# A minibinder against the bacterial cell filamentation protein Fic

Target sequence: MQEKNEIIIYTTPDGKETFEVNLKKDTIWLSQKQMAGLFEKDVRTVNEHIGNIYKEKELVKTSTIRNFRIVQKEGNRQVERIRSCYNLDVIISVGYRVKSQRGTQFRIWATNPPASC

Starting binder: NNKKPITKKEIKETLKELGELIKEFAIRRKGMSEEEVEEEQRKLKEIIKKIMKDLIERAPSKRSRRLLYVIMFLLLDLVESDDGGFEMEVIN

Co-folded model of the target and the binder:
């Protein structure tokens, strides 16, 4: 009786980098650090963009931020940590704000409709 | 006129296959020269781009299309990642 959840989780061997794709809900959850890597910007710049997104009321926090409980291996112990992650809407909005080659490439692709549309 | 939209199961299976290709490359590159690695990265990135563009073109919604674009960038970054490899878990 298991529901079909279309979730794909990618995890590095050390457990420090994880991202979750939820195909059923058409979303993905990334931390600020992961967004910084994606867009090739430092974390402070990403944090500033996210702050401005909420200050300008482009998005609301309640539906776009989620805390994940993760377990990381540190030496011979498992440590439980809480990581704040942001959904696809925030990722897209950050992509439109960053000044990088990745940001430019993202905006070109995300803005252009498919040719068959 | 309209293409039949790709199903989420098909997307899941395709993403799993791409993940396995990237993981297999991460293992093989240990025996390659730097020049060989760069060429194989280029080839693998082109394969990933072609497959992801097909998924994006057949996506059932604008939101799915944008999700797949983000995933494409993440997969391309995993090809650039040299040592770690990754684990992929599919939750049903």
């Amino acid at each position: 009786m298991q529901e079909k959840n279309e979730i794909i989780i990618y995890t590095t061997p050390d457990g420090k980098e994880t991202f979750e794709v939820n195909l059923k809900k058409d979303t993905i959850w990334l931390s600020q650090k992961q967004m910084a890597g994606l867009f090739e910007k430092d974390v402070r710049t990403v944090n500033e963009h996210i702050g401005n997104i909420y200050k300008e009321k482009e998005l609301v926090k309640t539906s776009t931020i989620r805390n994940f409980r993760i377990v990381q291996k540190e030496g011979n112990r498992q440590v439980e940590r809480i990581r704040s992650c942001y959904n696809l809407d925030v990722i897209i909005s950050v992509g439109y704000r960053v000044k990088s080659q990745r940001g430019t490439q993202f905006r070109i692709w995300a803005t252009n409709p498919p040719a068959s549309c | 006129n309209n293409k039949k939209p790709i199903t989420k199961k098909e997307i899941k299976e395709t993403l799993k296959e791409l993940g396995e290709l990237i993981k297999e490359f991460a293992i093989r590159r240990k025996g390659m020269s730097e020049e060989e690695v760069e060429e194989e990265q280029r080839k693998l990135k082109e394969i990933i781009k072609k497959i992801m563009k097909d998924l994006i073109e057949r996506a059932p919604s604008k939101r799915s299309r944008r999700l797949l674009y983000v995933i494409m960038f993440l997969l391309l970054d995993l090809v650039e990642s040299d040592d770690g490899g990754f684990e992929m878990e599919v939750i049903n």

The structures and changes in binding described here are predictions of a computational model, not experimental observations.

## The third helix and its surroundings

The first variant is L67A/I71M/F73V/E87Q. In the starting binder, L67 rests against the target's V21, D26, T27 and I28, I71 against its V21, and F73 against its L38, Q105 and F106, while E87 pairs backbones with its T11. Predicted affinity is essentially unchanged, and the starting design remains the running best. A67 only grazes the target, V73 meets target L38 and R102, M71 adds target I28, and Q87 keeps the pairing. The longer methionine may offset some of the lost packing.

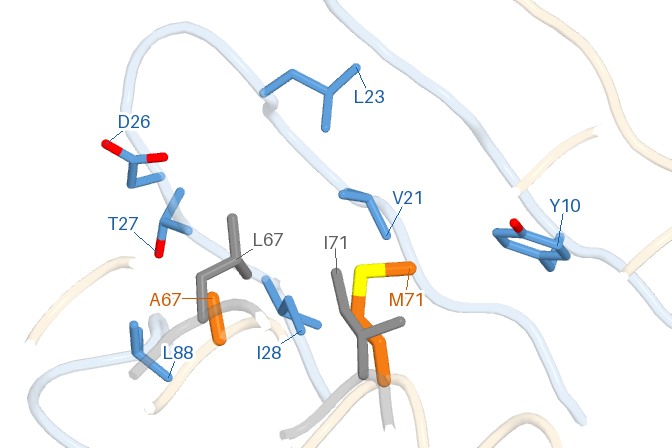
L67A and I71M near target V21, D26 and I28, with old side chains gray, new ones orange and target residues blue. Only one of the repeated predictions is pictured each time, with dashes for its possible hydrogen bonds; the text goes by what most predictions agree on, which may be fewer bonds.

L78E/F86L replaces a leucine that brushes the target's Y10 and a loop phenylalanine that leans on it. The variant comes out level in the prediction and is set aside. E78 skims target T12, and L86 still covers Y10, suggesting that this contact needs no aromatic ring.

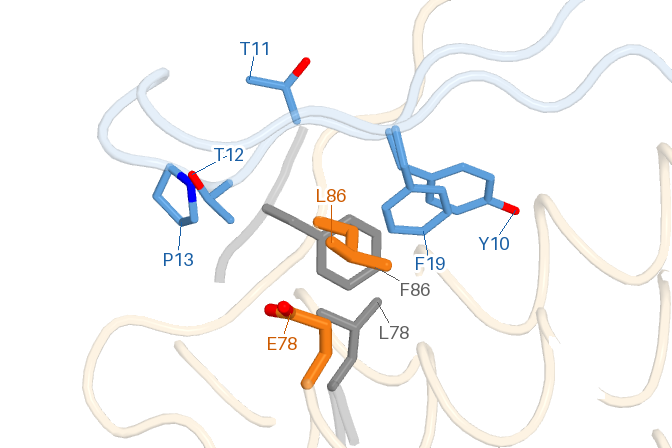
F86L and L78E beside target Y10, T12 and F19.

In K12F/G31S/K53M/S64I, the binder's K12 starts against target L23, K53 against target W109, and S64 hydrogen-bonded to target D26. G31 has no lasting partner. Predicted affinity holds steady, so nothing is carried forward. F12 adds target N5 and I8, M53 stays on W109, I64 trades the hydrogen bond for simple packing, and S31 remains unengaged. Small gains and losses may cancel.

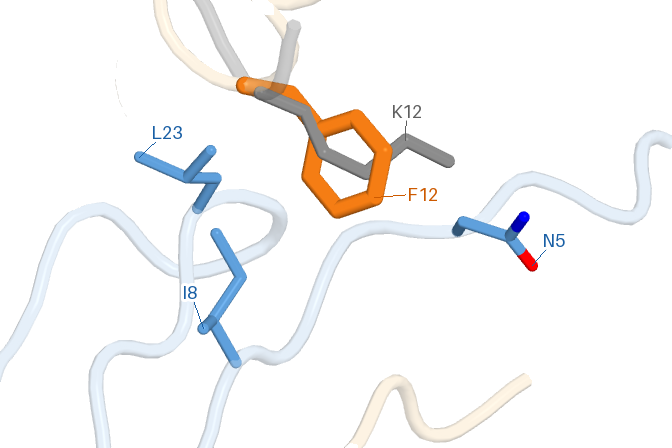
K12F among target N5, I8 and L23.

K53M/F86I alters the binder's contacts with target W109 and Y10, respectively. It comes out ahead in the prediction and becomes the running best. Both new residues keep the same partners, and binder R65 now touches target P113. Methionine offers the tryptophan an uncharged, flexible chain, and isoleucine may fit the tyrosine more snugly, but the contacts do not clearly explain the gain or assign it to either replacement.

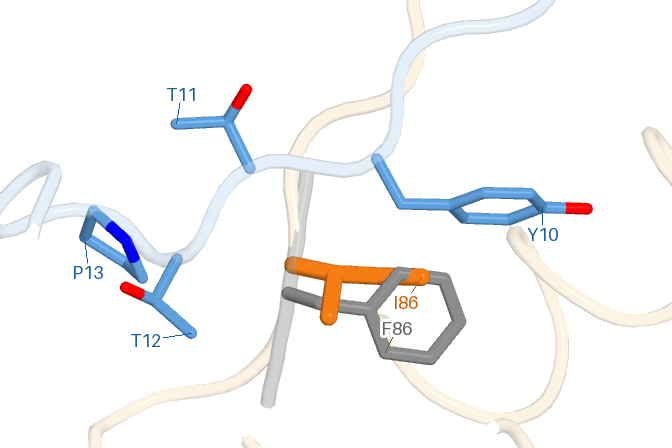
F86I beside target Y10, T11, T12 and P13.

## The helix core and the paired strands

E38K/F73W reverses a binder charge that has no steady partner and enlarges the ring lying against target L38, R102 and Q105. The prediction shows no real difference, and the running best stands. K38 stays clear of the target, while W73 touches only L38 and R102. In this setting the larger ring appears to find no extra surface.

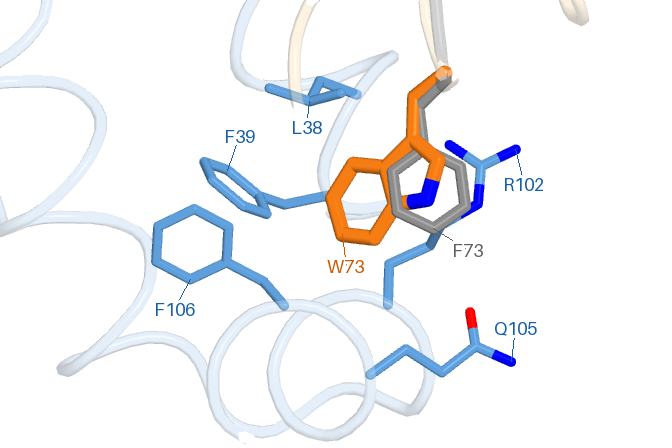
F73W near target L38, R102, Q105 and F106.

Next comes I71F/M88N, where the binder's I71 contacts target V21 and its M88, on the strand, covers target I8 and Y10. Predicted affinity is much lower, and the variant is dropped. F71 reaches Y10 as well as V21, but binder L75 loses Y10, and N88 hardly meets the target. The ring may crowd its neighbours, and a short polar asparagine is probably poor cover for a hydrophobic patch.

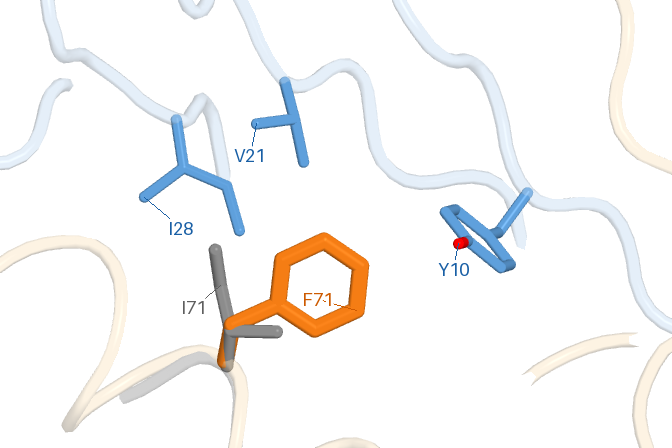
I71F with target Y10, V21 and I28.

E57L/R63Y/R66W/F73D changes a broad stretch of the binder. E57 hydrogen-bonds to target S116, R66 lies along target I92, and F73 meets target L38, R102 and Q105. R63 bonds to the backbone of target D26, touches its L88 and forms a salt bridge with its D89. The variant falls far behind in the prediction and is discarded. The model cannot place it reliably, so its new contacts are unknown. Losing the salt bridge and putting a carboxylate against a leucine are both plausible costs.

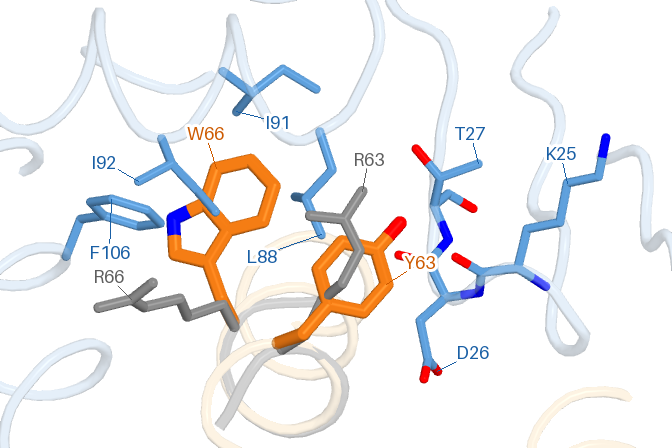
R63Y and R66W near target D26, L88 and I92, with the variant overlaid on the earlier design's pose.

R66M/Y69I/F73W/E87Q also centres on the third helix. Binder R66 touches target I92, Y69 touches target Q105, F106 and W109, and F73 touches target L38, R102 and Q105. E87 pairs with the backbone of target T11. Predicted affinity is higher, and this becomes the running best, with all four replacements joining M53 and I86.

M66 spreads across target I92, Y96, F106 and A110, and I69 keeps F106 and W109. W73 adds those same two rings to its position's earlier partners, Q87 preserves the pairing, and binder R65 gains a hydrogen bond to the backbone of A110. Methionine seems well suited to this largely nonpolar surface. Since F73W brought no gain earlier, the smaller residue at 69 may be making room for it, though no replacement is tested alone.

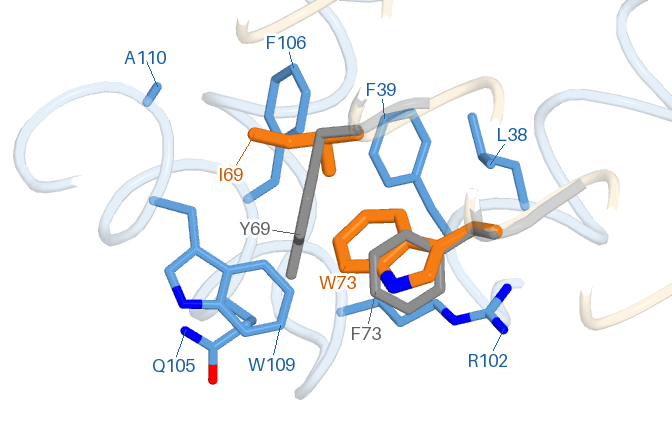
F73W and Y69I against target L38, R102, F106 and W109.

K9F/R65E/L67R/M88G follows. Binder K9 has no steady contact, R65 engages target A110 and P113, L67 nestles among target D26, T27, I28 and L88, and M88 covers target I8 and Y10. The variant comes out far behind in the prediction and is not kept. R67 makes new hydrogen bonds and a salt bridge with D26, but E65 loses the bond to A110, G88 offers only backbone pairing, and F9 finds no partner. The polar gains apparently cannot repay the losses, and glycine may also loosen the strand.

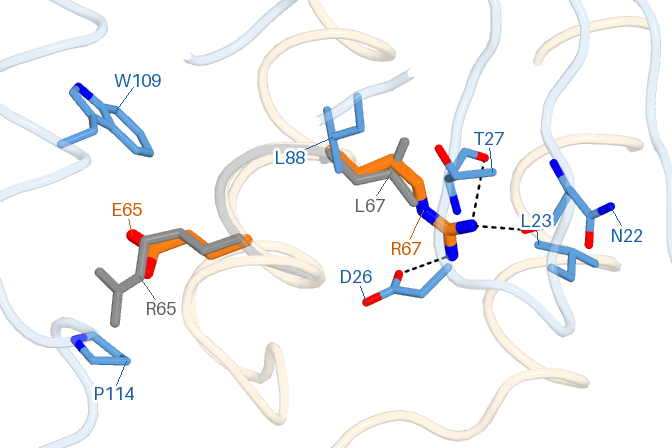
L67R and R65E near target N22, D26, T27 and W109.

## The ends of the strand and the rim

E57Y/V90L/I91V/N92L replaces the binder's contact with target A115 and S116, along with its last three residues. Of these, I91 pairs backbones with target I7 and touches I7 and I9, while V90 and N92 only skirt the target's N-terminal segment. Predicted affinity is about the same, leaving the running best in place. Y57 keeps its neighbours without the hydrogen bond, L90 reaches target I8, V91 behaves like isoleucine, and L92 stays peripheral. The pairing probably matters more here than the exact side chains.

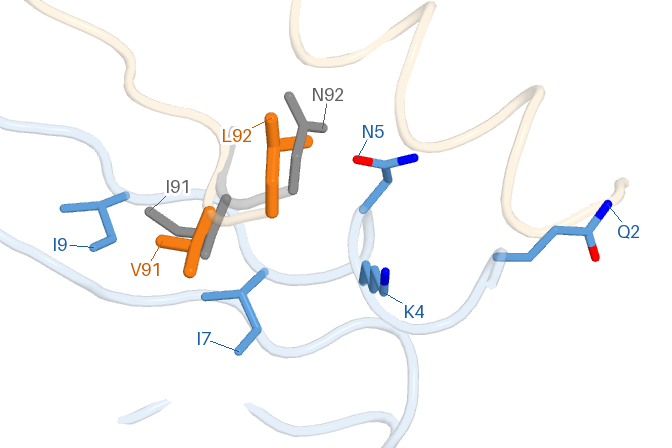
I91V and N92L along target N5, I7 and I9.

K12F/L75F puts rings in place of a lysine that touches target L23 and bonds to the backbone of target N5, and a leucine that rests on target Y10. The result is a tie in the prediction, and neither is adopted. F12 lies against target E6, I8 and L23 without the hydrogen bond, and F75 stays on Y10. Both sites seem to accept a ring without rewarding it.

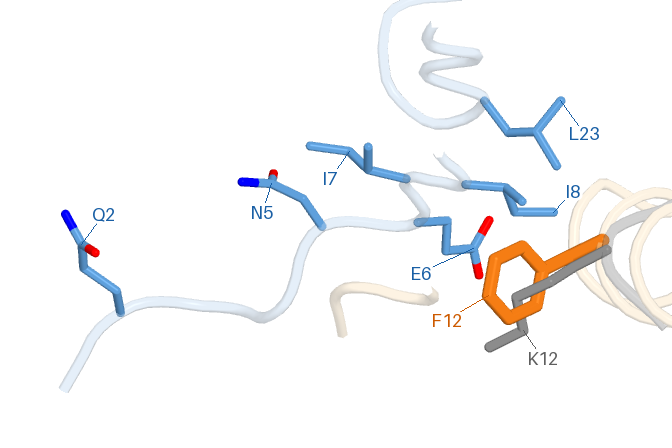
K12F beside target E6, I8 and L23.

In D77K/E89I, the outgoing aspartate forms a salt bridge with target R102, and the glutamate pairs backbones with target I9. Predicted affinity hardly moves, so the running best continues. K77 has no lasting partner, I89 keeps the pairing, and binder N92 gains a backbone bond with target N5. The salt bridge appears dispensable, unless gains elsewhere mask its loss.

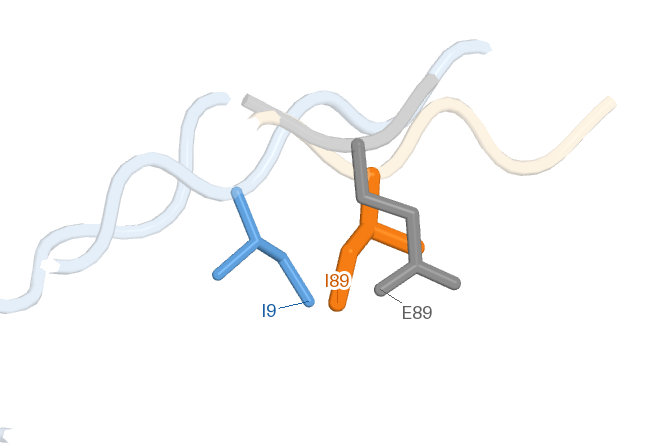
E89I next to target I9.

## Along the face of the third helix

I69N/L74F/L78W/Q87N replaces binder I69, which contacts target F106 and W109, L74, which contacts target F19, L30 and L38, and L78, which also meets F19. Q87 pairs with target T11. Predicted affinity is far lower, and the variant is dropped. N69 loses touch with the target, F74 exchanges L38 for Q34, W78 spreads from F19 to target Y10 and its neighbours, and N87 keeps the pairing. Uncovering the rings beside position 69 is a likely cost, and the added bulk may shift the helix.

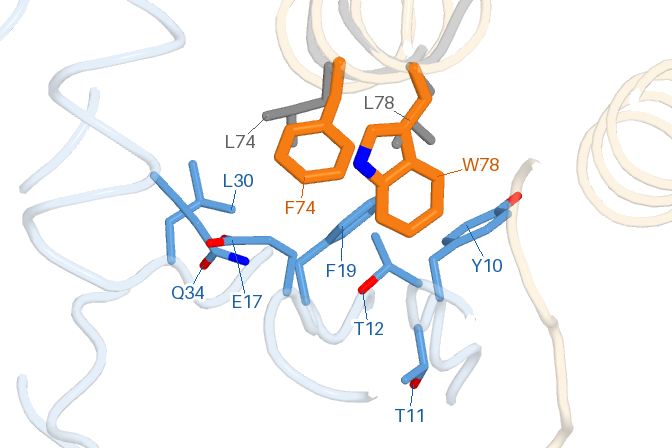
L74F and L78W around target Y10, F19, L30 and Q34.

With D54H/R65E/W73F/D77E, the binder exchanges a glancing contact with target S116, the arginine at target A110 and P113, the tryptophan spanning target L38 to W109, and the salt-bridge partner of target R102. This variant comes out behind in the prediction and is set aside. H54 makes no steady contact, E65 loses the hydrogen bond, F73 loses L38, and E77 forms no salt bridge. Because D77K was tolerated, positions 65 and 73 are the likelier causes.

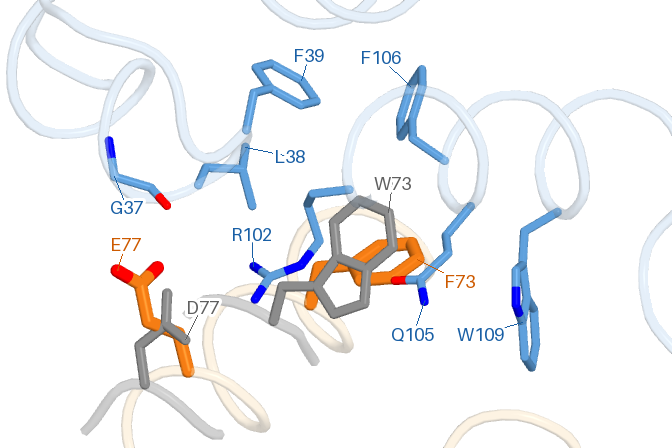
W73F and D77E near target L38, R102, F106 and W109.

L15F/K62I/R63Q/L67I involves binder L15, at target I8 and Y10, and K62, at target A110. R63 and L67 both lie against target D26 and L88, with R63 bridging to D89 and L67 reaching T27 and I28. The prediction puts the variant far behind, and it is not kept. F15 leans on I8 and Y10, I62 scarcely reaches A110, and I67 loses I28. Q63 retains the hydrogen bond to the D26 backbone but not the salt bridge. Since alanine was tolerated at 67 in the starting design, the missing charge at 63 is a stronger suspect than the lost I28 contact.

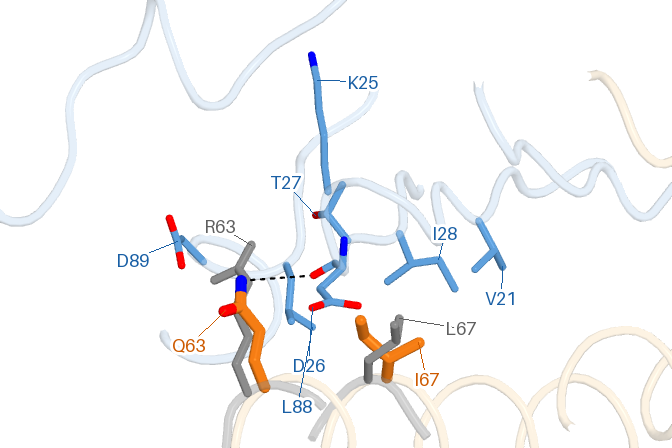
L67I and R63Q near target D26, I28, L88 and D89.

K12I/R63D/R65V/I69W replaces the binder's lysine at target N5 and L23, its arginines at target D89 and A110, and its isoleucine at target F106 and W109. Predicted affinity drops sharply, and the running best stands. I12 touches target E6 and L23, V65 shifts to target P114, and W69 adds target L38 and Q105. D63 makes only faint contact and brings a negative charge toward the target's D26 and D89. Repulsion there could easily outweigh the larger ring's extra packing.

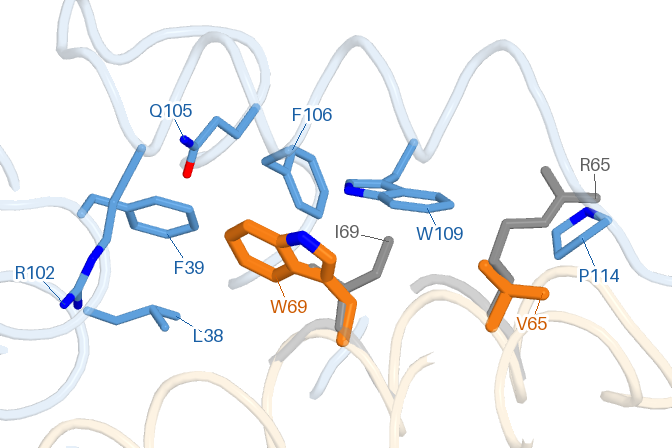
I69W and R65V near target L38, F106, W109 and P114.

K9Y/K12Y/R63H/W73V changes the unengaged K9, the K12 at target N5 and L23, the R63 that bridges to target D89, and the W73 lying across target L38, R102, Q105, F106 and W109. Predicted affinity is lower, so none is carried forward. Y9 finds target E3, and Y12 meets target N5 and I8. H63 hydrogen-bonds to target D26 but lacks the salt bridge, while V73 keeps only L38 and R102. Valine was tolerated at 73 in the starting design, but here it gives up broader packing, so either loss may contribute.

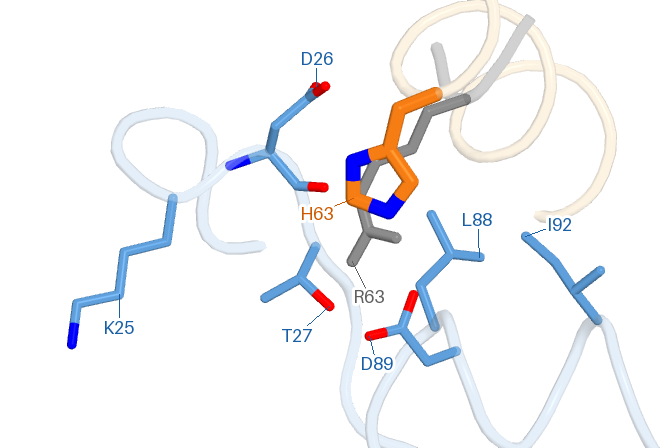
R63H among target D26, L88 and D89.

## The flanking contacts

K23Q/M53K changes a binder lysine with no steady partner and restores the original residue where M53 touches target W109 and P114. The variant is level in the prediction and is not adopted. Q23 stays unengaged, and K53 keeps both contacts, probably through the hydrocarbon part of its chain. Methionine therefore seems inessential in this background.

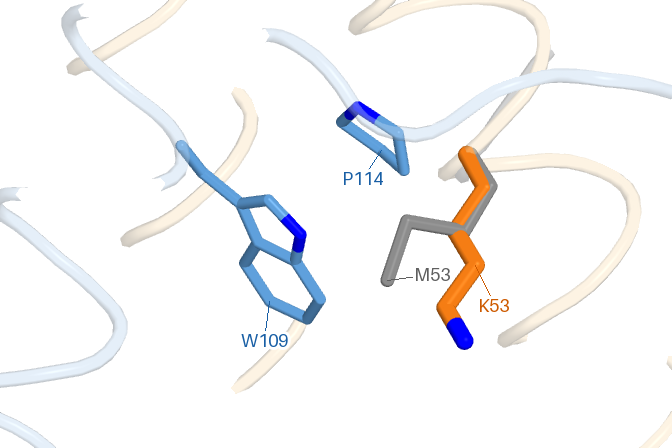
M53K against target W109 and P114.

S64I/I86L replaces the binder serine that hydrogen-bonds to target D26 and the isoleucine on target Y10. Predicted affinity is again much the same, and the running best is retained. I64 rests against D26, L86 remains on Y10, and binder K8 regains a salt bridge with D26. That bridge may compensate for the lost hydrogen bond.

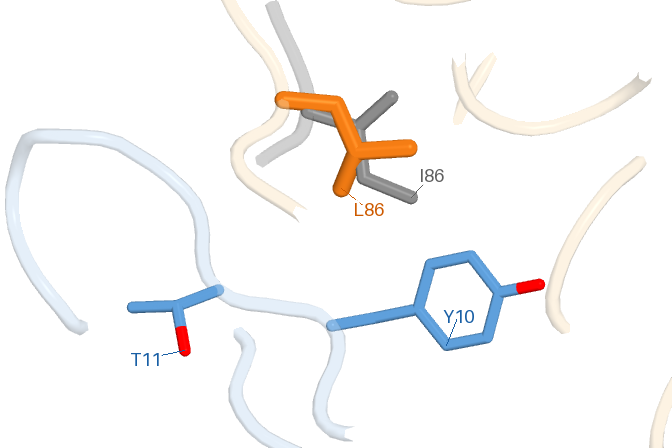
I86L beside target Y10 and T11.

## The whole interface

The best design overall carries K53M/R66M/Y69I/F73W/F86I/E87Q. Its predicted affinity is far higher than the starting binder's, and its interface is modelled with confidence.

Final binder: NNKKPITKKEIKETLKELGELIKEFAIRRKGMSEEEVEEEQRKLKEIIKKIMMDLIERAPSKRSRMLLIVIMWLLLDLVESDDGGIQMEVIN

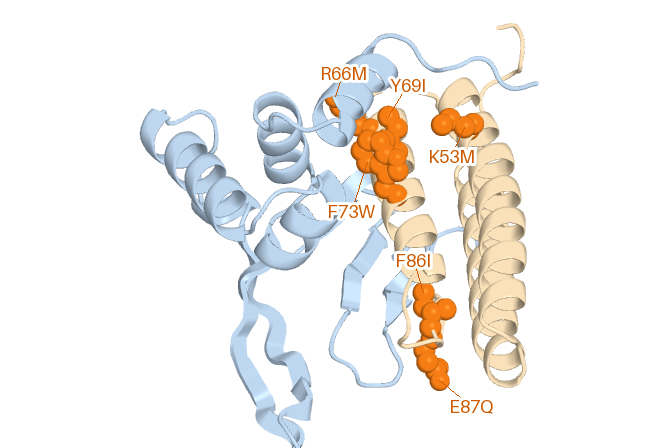
The final complex, with the target pale blue, the binder pale orange and side chains that differ from the start as orange spheres.

The predictions favor a binder whose third helix presents a continuous hydrophobic face, although the evidence for each position comes from combined replacements. Flexible M66, compact I69 and broad W73 together cover the target's I92, Y96, F106, W109 and L38. Aliphatic residues at binder 67, 70, 71 and 74 extend this face over target I28, V21 and F19.

Arginine is favored at binder 63, opposite target D26 and D89, and at 65, beside the backbone of target A110. Every variant that replaces either one comes out behind in the prediction. The binder's strand is best kept paired with the backbone of target I7, I9 and T11, with a hydrophobic residue such as M88 over target I8 and Y10 and a nonpolar one at 86. Binder positions 12, 53, 64, 77 and 89 to 92 appear more permissive.

The predictions argue against acidic residues at 63, 65 or 73, small polar residues at 69 or 88, and glycine in the strand. Arginine at 67 and rings at 71 or 74 also call for caution, since they appear only in variants with much lower predicted affinity.